Client: The target is 3-dehydroquinate dehydratase, with this sequence: MRELLLLNGPNLGILGRREPEVYGTDTLADIEEAVAEVVSERGWKVRSHQYDSEGDLVRTVNANPDTAGAVVNPGALMMAGWSLRDALAAYPRPWIEVHISNVWAREQFRHASVTGPVASGVIFGLGTDGYRLAARALLGLVAD

The starting design is a 75-residue minibinder: SLFDVDFVIELASEILGEPIEVRYADEDDYDEDEKETGTLWYAIIRFEKGYTVYLIKNTKTGKEMVIIFKDEDEN

Predicted structure:
């Protein structure tokens, strides 16, 4: 049985409670369920974690090399998470970066992102449905 | 490609309305800056609510992106 690693970084633990015009009303539990539904077509399970600490995210990436791939929303760590970037660079499977809002529209994206360059792909601005798209893409990358 | 265009349309339509144009790039669609950086769009989907979704590939690394922009009045 394969598992998808789903990681959410700082401040994503309060999704559904703040700025619904920007982030919608979906909670992390809603996102986990949506991703699980997508990957269930191949019998995969979801291993989900959210941490506000970069150190905990790093520890989690390093502790889960047995997962088939990862979907990661690094939050603000996309610009400053060098330790997370290094852990993800060493992660042995494909992973896809997701942002709920369109952070790419900021002029600094290419010069500021430290995590995007080591991802297999990046999704911006599709709301919480970006997680579903990322999960589907990982299924396509991993042969049965 | 990493991202399934039909699935992108399905998901984006929930928030952006019906797609009004789906366009795939060819060699003539790139300007000099795009060719030099190696970051090239390969599909564009315009939506009736005035948004465009780009599917982009970096030809140097093979990495792909999906990005949504609000269309400008004159662009």
């Amino acid at each position: 049985m394969r598992e998808l690693l789903l990681l959410n970084g700082p401040n994503l633990g309060i999704l559904g409670r703040r700025e619904p015009e920007v982030y919608g009303t979906d909670t992390l539990a809603d996102i986990e369920e949506a991703v699980a539904e997508v990957v269930s077509e191949r019998g995969w399970k979801v291993r989900s974690h959210q941490y506000d600490s970069e150190g905990d995210l790093v520890r989690t990436v390093n502790a889960n090399p047995d997962t088939a791939g990862a979907v990661v929303n690094p939050g603000a760590l996309m610009m400053a998470g060098w330790s997370l970037r290094d852990a993800l660079a060493a992660y042995p499977r494909p992973w896809i970066e997701v942002h709920i809002s369109n952070v790419w529209a900021r002029e600094q994206f290419r010069h500021a992102s430290v995590t995007g360059p080591v991802a297999s792909g990046v999704i911006f601005g599709l709301g919480t449905d970006g997680y579903r798209l990322a999960a589907r893409a990982l299924l396509g990358l991993v042969a049965d | 490609s990493l991202f399934d265009v039909d699935f992108v349309i399905e998901l984006a339509s929930e928030i952006l309305g019906e797609p009004i144009e789906v366009r795939y790039a060819d060699e003539d669609d790139y300007d000099e800056d795009e060719k030099e950086t190696g970051t090239l769009w390969y599909a564009i989907i315009r939506f009736e609510k005035g948004y465009t979704v780009y599917l982009i590939k970096n030809t140097k690394t093979g990495k792909e992106m999906v990005i949504i922009f609000k269309d400008e009045d004159e662009n």

How does it sit on the target?

Consultant: All structures here, and all verdicts on binding, are computed rather than measured. The binder's fourth strand pairs with a target strand, with Glu64 and Val66 making backbone hydrogen bonds to the target's Ser120, Val122 and Phe124. Near the binder's N terminus, Leu2 and Phe3 cover a hydrophobic patch around target Ile96 and Ala137. Its first helix lays Phe7, Val8 and Leu11 against target Leu133, while Glu14 forms a salt bridge with target Arg132.

Client: With that as the template, what does the binder substitution A25G do?

Consultant: Ala25, in the first strand, has no lasting contact with the target. The modelled interface deteriorates, and the variant has no reliable placement. Glycine may loosen the strand.

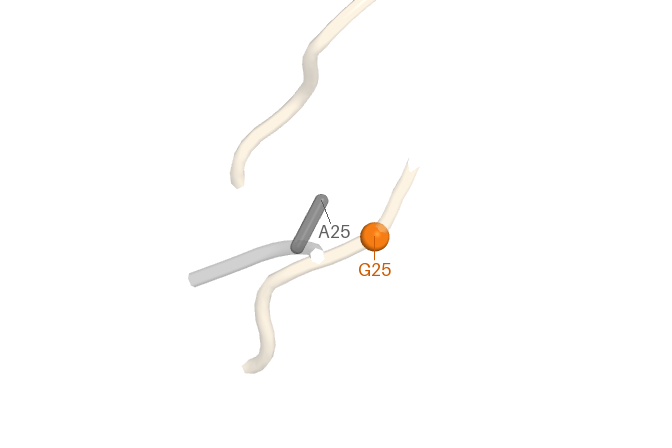
A25G is overlaid on the template's pose, old side chain gray and new orange; target residues, blue in these close-ups, are too distant to appear here. The close-ups each come from a single predicted structure, whose polar contacts are dashed; the text follows the consensus of the predictions, so the two can differ.

Client: And A25G+D26E?

Consultant: Like Ala25, its neighbour Asp26 makes no steady target contact. The modelled interaction gets weaker, again without a dependable pose. The glycine could be responsible, but contacts offer no explanation.

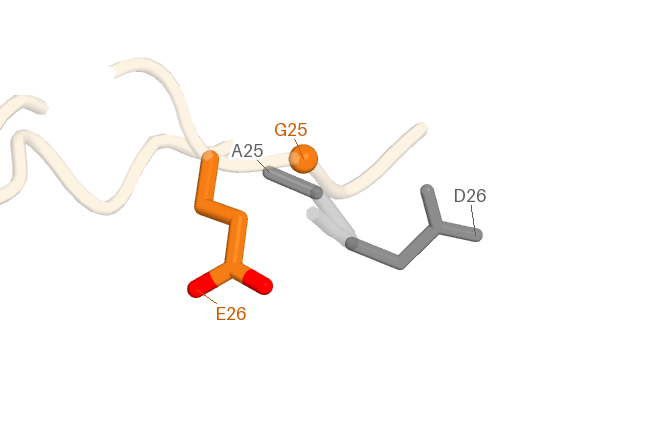
A25G+D26E is laid onto the template's pose, with no target residue near enough to draw.

Client: What about F3Y+I68E?

Consultant: Phe3 nestles among target Ile96, Gly121, Ile123, Leu133 and Ala137. Ile68, in the fourth strand, rests on target Gly125 and hydrogen-bonds through its backbone to Asn102. The modelled interface deteriorates, leaving the pose uncertain. Both substitutions bring polar groups to largely nonpolar surroundings, so either may pay a price for shedding water.

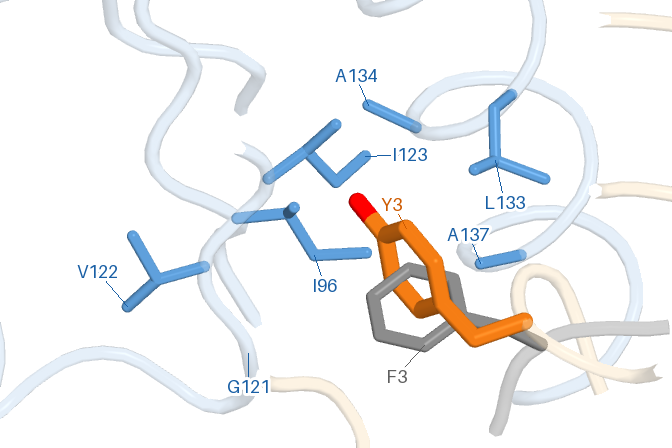
F3Y is overlaid on the template's pose among target residues including Ile96, Ile123, Leu133 and Ala137.

Client: How does V5L+I68A fare?

Consultant: Val5, in the first helix, has no stable target contact, while Ile68 meets target Asn102 and Gly125. The modelled interface improves, and this becomes the template. Leu5 stays off the target. Ala68 keeps both contacts and adds a backbone hydrogen bond with target Phe124, although binder Glu64 loses its bond to Ser120. A smaller side chain may let this end of the strand settle closer, but neither substitution is tested alone.

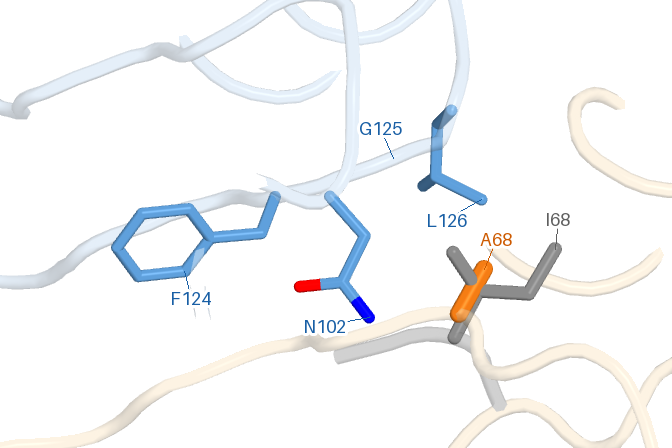
I68A is shown with target Asn102, Phe124, Gly125 and Leu126.

Client: What happens with F3L+F69R?

Consultant: Phe3 fills the hydrophobic patch, and Phe69, in the fourth strand, now leans on target Asn102 and Ala105. The modelled interaction gets much weaker, and no trustworthy pose emerges. Leucine may underfill the patch, or arginine may be a poor replacement for a nonpolar ring.

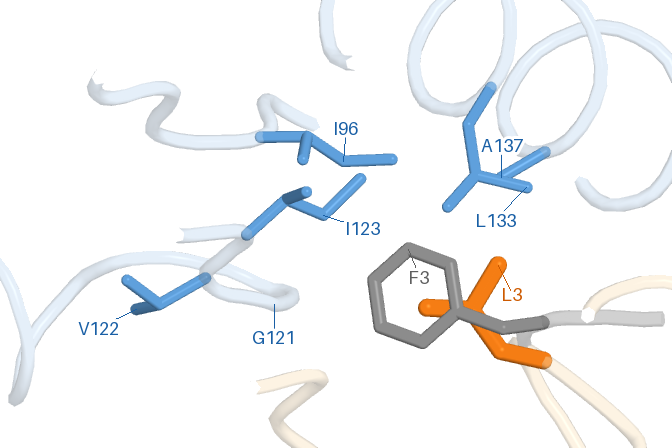
F3L appears with target residues including Ile96, Ile123, Leu133 and Ala137.

Client: And I15S+R23E?

Consultant: Ile15, in the first helix, lies against target Leu126, while Arg23, in the first strand, has no regular partner on the target. The modelled interaction gets stronger, so both substitutions carry forward. Ser15 just grazes target Asp129, Glu23 makes no steady contact, and binder Met65 leaves target Trp104. Serine may suit the polar rim of the site, or the charge reversal may help indirectly; their effects cannot be separated.

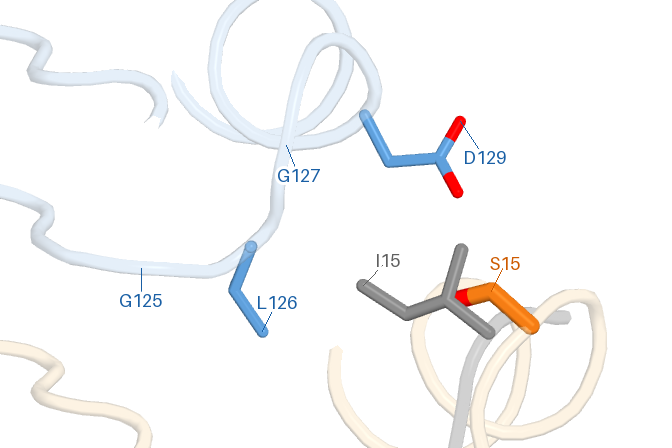
I15S is shown beside target Gly125, Leu126, Gly127 and Asp129.

Client: What does V53K do?

Consultant: Val53, in the third strand, only brushes target Leu126. The modelled interface deteriorates sharply, with no credible pose. So light a contact hardly explains that. Valine may instead support the binder's own packing, where a charge would fit badly.

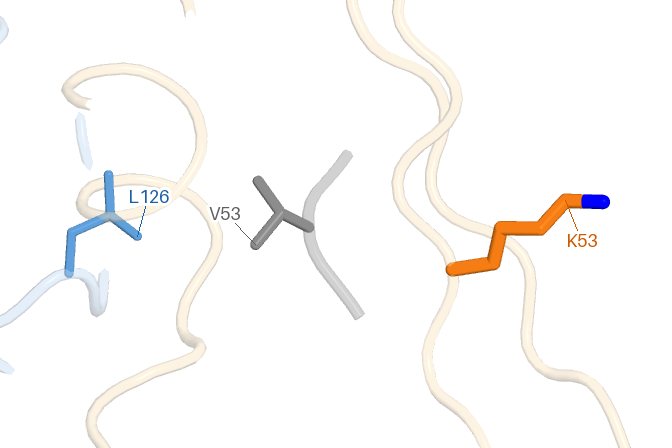
V53K is overlaid on the template's pose near target Leu126.

Client: How about M65K+A68I?

Consultant: Met65, in the pairing strand, lies over target Val122 and Phe124. Ala68 bonds through its backbone to target Asn102 and Phe124 and touches Gly125 and Leu126. The modelled interaction gets far weaker, and the binder cannot be placed reliably. Lysine puts a charge against hydrophobic residues, and isoleucine may crowd the strand pairing; either could contribute.

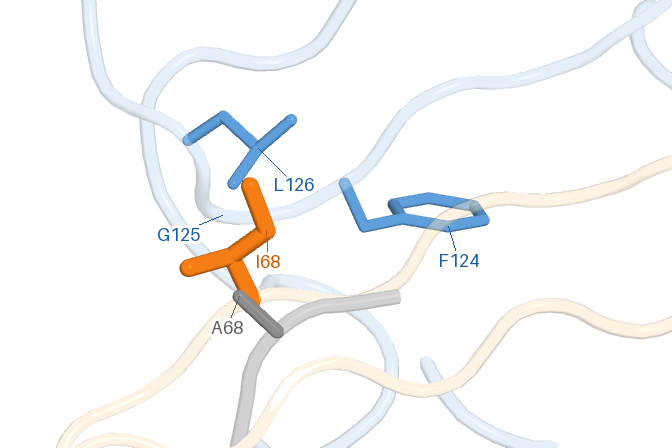
A68I is laid onto the template's pose beside target Phe124, Gly125 and Leu126.

Client: What about E64L?

Consultant: Glu64 makes a backbone hydrogen bond with target Val122. The modelled interface deteriorates greatly, and the pose is unresolved. Leucine could make the same backbone bond, so that contact does not explain the loss.

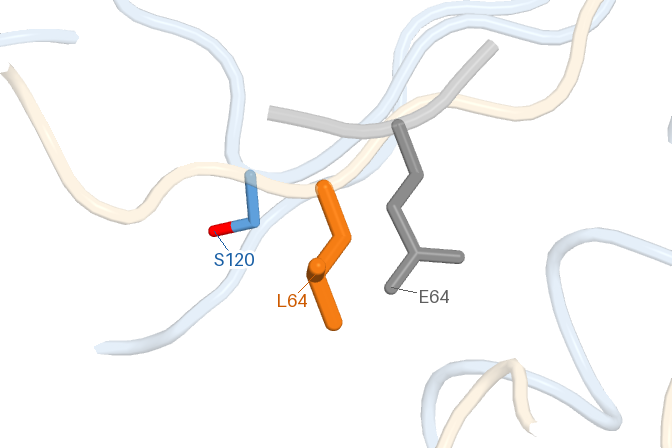
E64L is shown next to target Ser120.

Client: And L11A?

Consultant: Leu11 presses against Arg132 and Leu133 on a target helix. With alanine, the modelled interaction gets much weaker. Ala11 reaches only Leu133, binder Phe7 loses its contact with that residue, and the salt bridge from binder Glu14 to Arg132 disappears. Alanine is probably too small to fill the space between the helices.

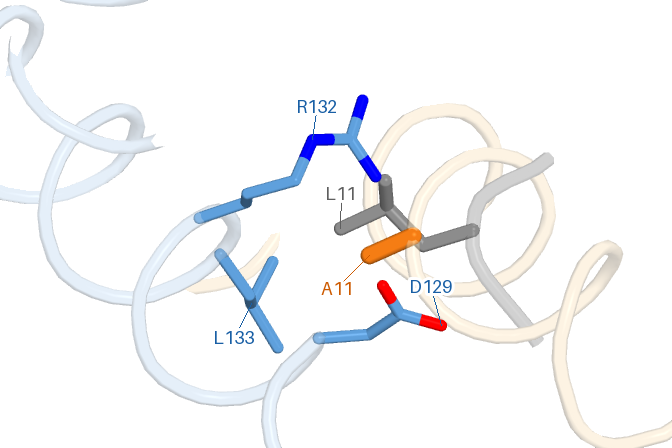
L11A appears with target Asp129, Arg132 and Leu133.

Client: What comes of E34G?

Consultant: Glu34 sits in a binder loop with no persistent target contact. The modelled interface improves, and the template takes on Gly34. The glycine makes no steady contact either, so the interface gives no explanation. It may let the loop turn more comfortably.

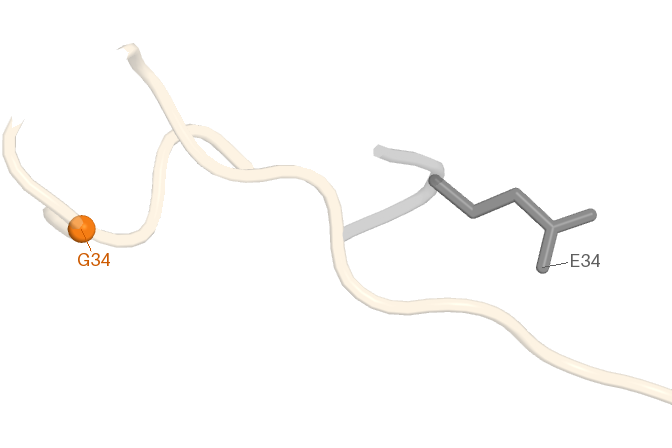
E34G is shown with the earlier binder laid onto the new pose and no target residue within drawing range.

Client: How does L11I fare?

Consultant: In this template, Leu11 touches target Asp129, Arg132 and Leu133. The modelled interaction gets stronger, making this variant the template. Ile11 keeps those partners and also reaches Arg136, while binder Ser15 gains a hydrogen bond to Asp129. Isoleucine apparently supplies the same bulk in a better-fitting shape. Binder Phe7 loses Leu133 and Glu14 loses its salt bridge, just as with alanine, which suggests that those losses were not alanine's main problem.

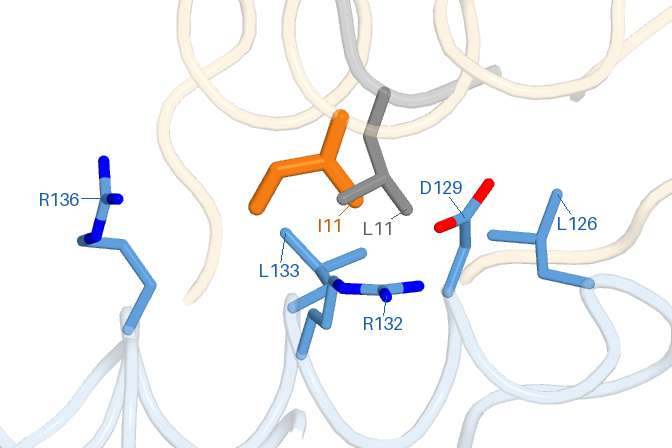
L11I is shown among target Leu126, Asp129, Arg132, Leu133 and Arg136.

Client: What about E64L+I67K?

Consultant: Glu64 has its backbone bond to target Val122, and Ile67, further along the strand, rests on target Phe124. The modelled interface deteriorates markedly. Leu64 keeps the bond and adds one with target Ser120, and Lys67 still meets Phe124. However, binder Leu2 and Phe3 both lose target Ile96, and Leu2 also loses Ser120. A disturbed N terminus may be the cost, though this pair alone cannot show which substitution causes it.

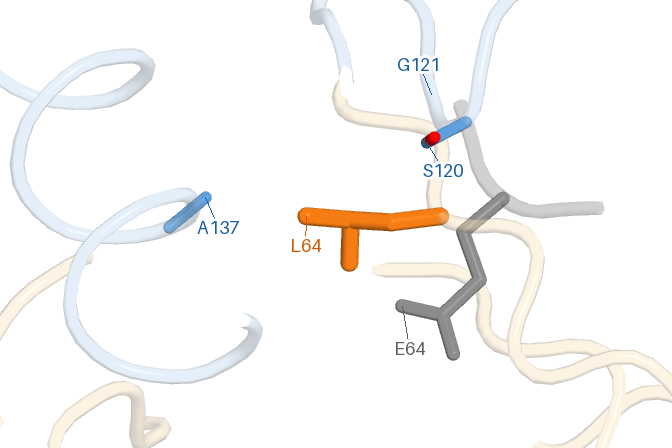
E64L, from E64L+I67K, appears with target Ser120, Gly121 and Ala137.

Client: And E64L by itself on this template?

Consultant: Glu64 again starts with just its backbone bond to target Val122. The modelled interaction gets far weaker, so the loss does not require Lys67. Leu64 bonds with target Ser120 and Val122, and binder Phe7 and Glu14 recover their lost contacts. Yet Leu2 and Phe3 come away from target Ile96, and Phe3 from Gly121. That N-terminal packing seems to matter more than the gains.

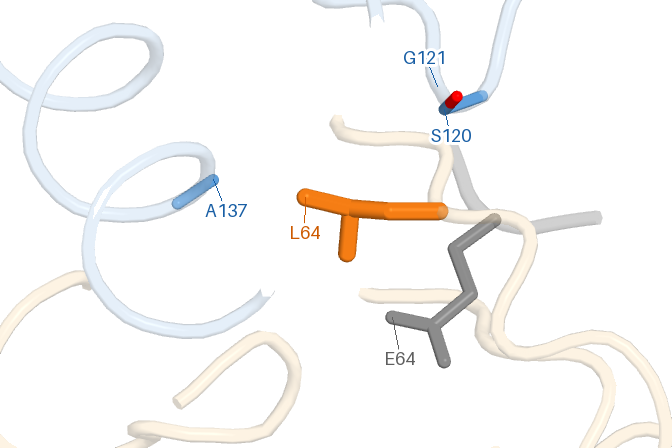
E64L alone is shown with target Ser120, Gly121 and Ala137.

Client: What does V53K do on this template?

Consultant: Val53 still only skims target Leu126. The modelled interface deteriorates severely. Lys53 finds no steady partner, and the binder's other contacts shift: Ile11 trades target Leu133 for Leu126, Phe7 picks up Leu133, Ser15 loses its bond to Asp129, and Leu2 leaves Ser120. This fits the idea that Val53 helps position the first helix from within the binder.

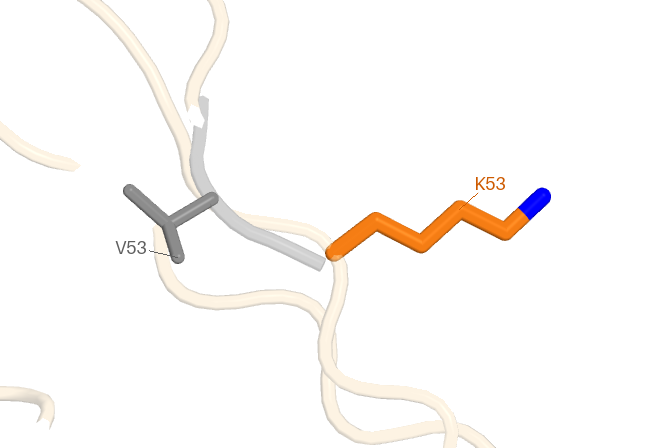
V53K is shown with the earlier binder laid onto the new pose and no target residue close enough to draw.

Client: And S15I+V53K?

Consultant: Ser15 hydrogen-bonds to target Asp129, and Val53 lies at the edge of target Leu126. The modelled interaction gets much weaker, with no convincing pose. Isoleucine cannot make serine's side-chain bond, and restoring it does not rescue the lysine, which is probably enough to cause the loss.

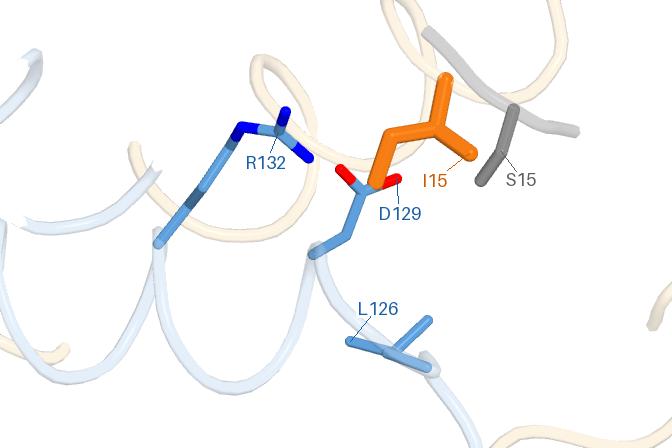
S15I is overlaid on the template's pose near target Leu126, Asp129 and Arg132.

Client: What happens with E64F?

Consultant: Glu64 pairs through its backbone with target Val122. The modelled interface deteriorates, though less than with leucine. Phe64 bonds to target Ser120 and Val122 and packs against Ile96, Ser120, Gly121, Ile123 and Ala137. Binder Glu14 and Asp29 gain salt bridges to target Arg132 and Arg110 respectively, and Met65 reaches target Phe109. But binder Leu2 loses Ile96, Ser120 and Ala137. The ring appears to compete for a site Leu2 already fills, so new contacts need not mean a net gain.

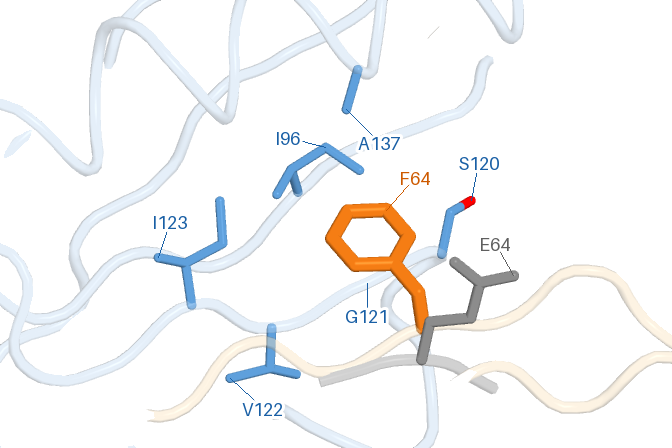
E64F is shown with target residues including Ile96, Ser120, Ile123 and Ala137.

Client: Which design comes out best overall?

Consultant: The template carrying V5L+L11I+I15S+R23E+E34G+I68A. Its modelled interaction is far stronger than the starting design's, and its interface is predicted with confidence. Its sequence is: SLFDLDFVIEIASESLGEPIEVEYADEDDYDEDGKETGTLWYAIIRFEKGYTVYLIKNTKTGKEMVIAFKDEDEN

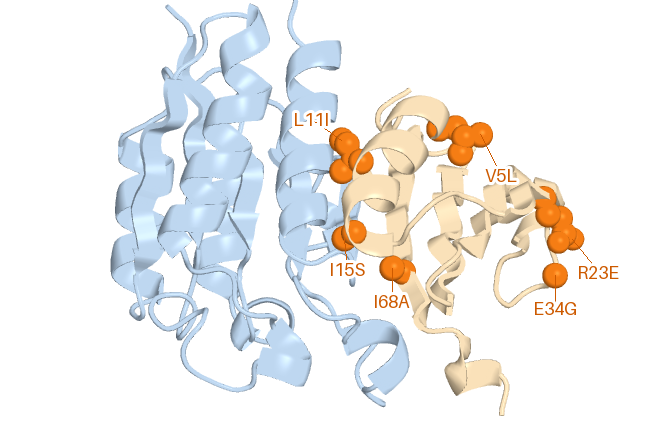
The whole final complex shows the target in pale blue and the binder in pale orange, with side chains that differ from the start as orange spheres.

Client: So what does this target want from a binder?

Consultant: The predictions favor a strand that pairs with target Val122 and Phe124 through binder positions 64, 66 and 68, flanked by hydrophobic packing. Leu2 and Phe3 cover the patch around target Ile96 and Ala137, while Met65, Val66, Ile67 and Phe69 supply nonpolar contacts along the strand. Position 11 needs a sizeable hydrophobic side chain against target Leu133, with isoleucine the best tried. A small Ala68 and a polar Ser15 facing target Asp129 belong to the favored design, though each arrives with a second substitution.

The predictions also favor keeping Glu64 and Val53. They argue against leucine or phenylalanine at 64, lysine at 53 and alanine at 11 and, less certainly because those substitutions come in pairs, against replacing Phe3 or putting charges at the strand's nonpolar positions. Away from the interface, glycine is favored in the loop at 34 but is best avoided in the strand at 25.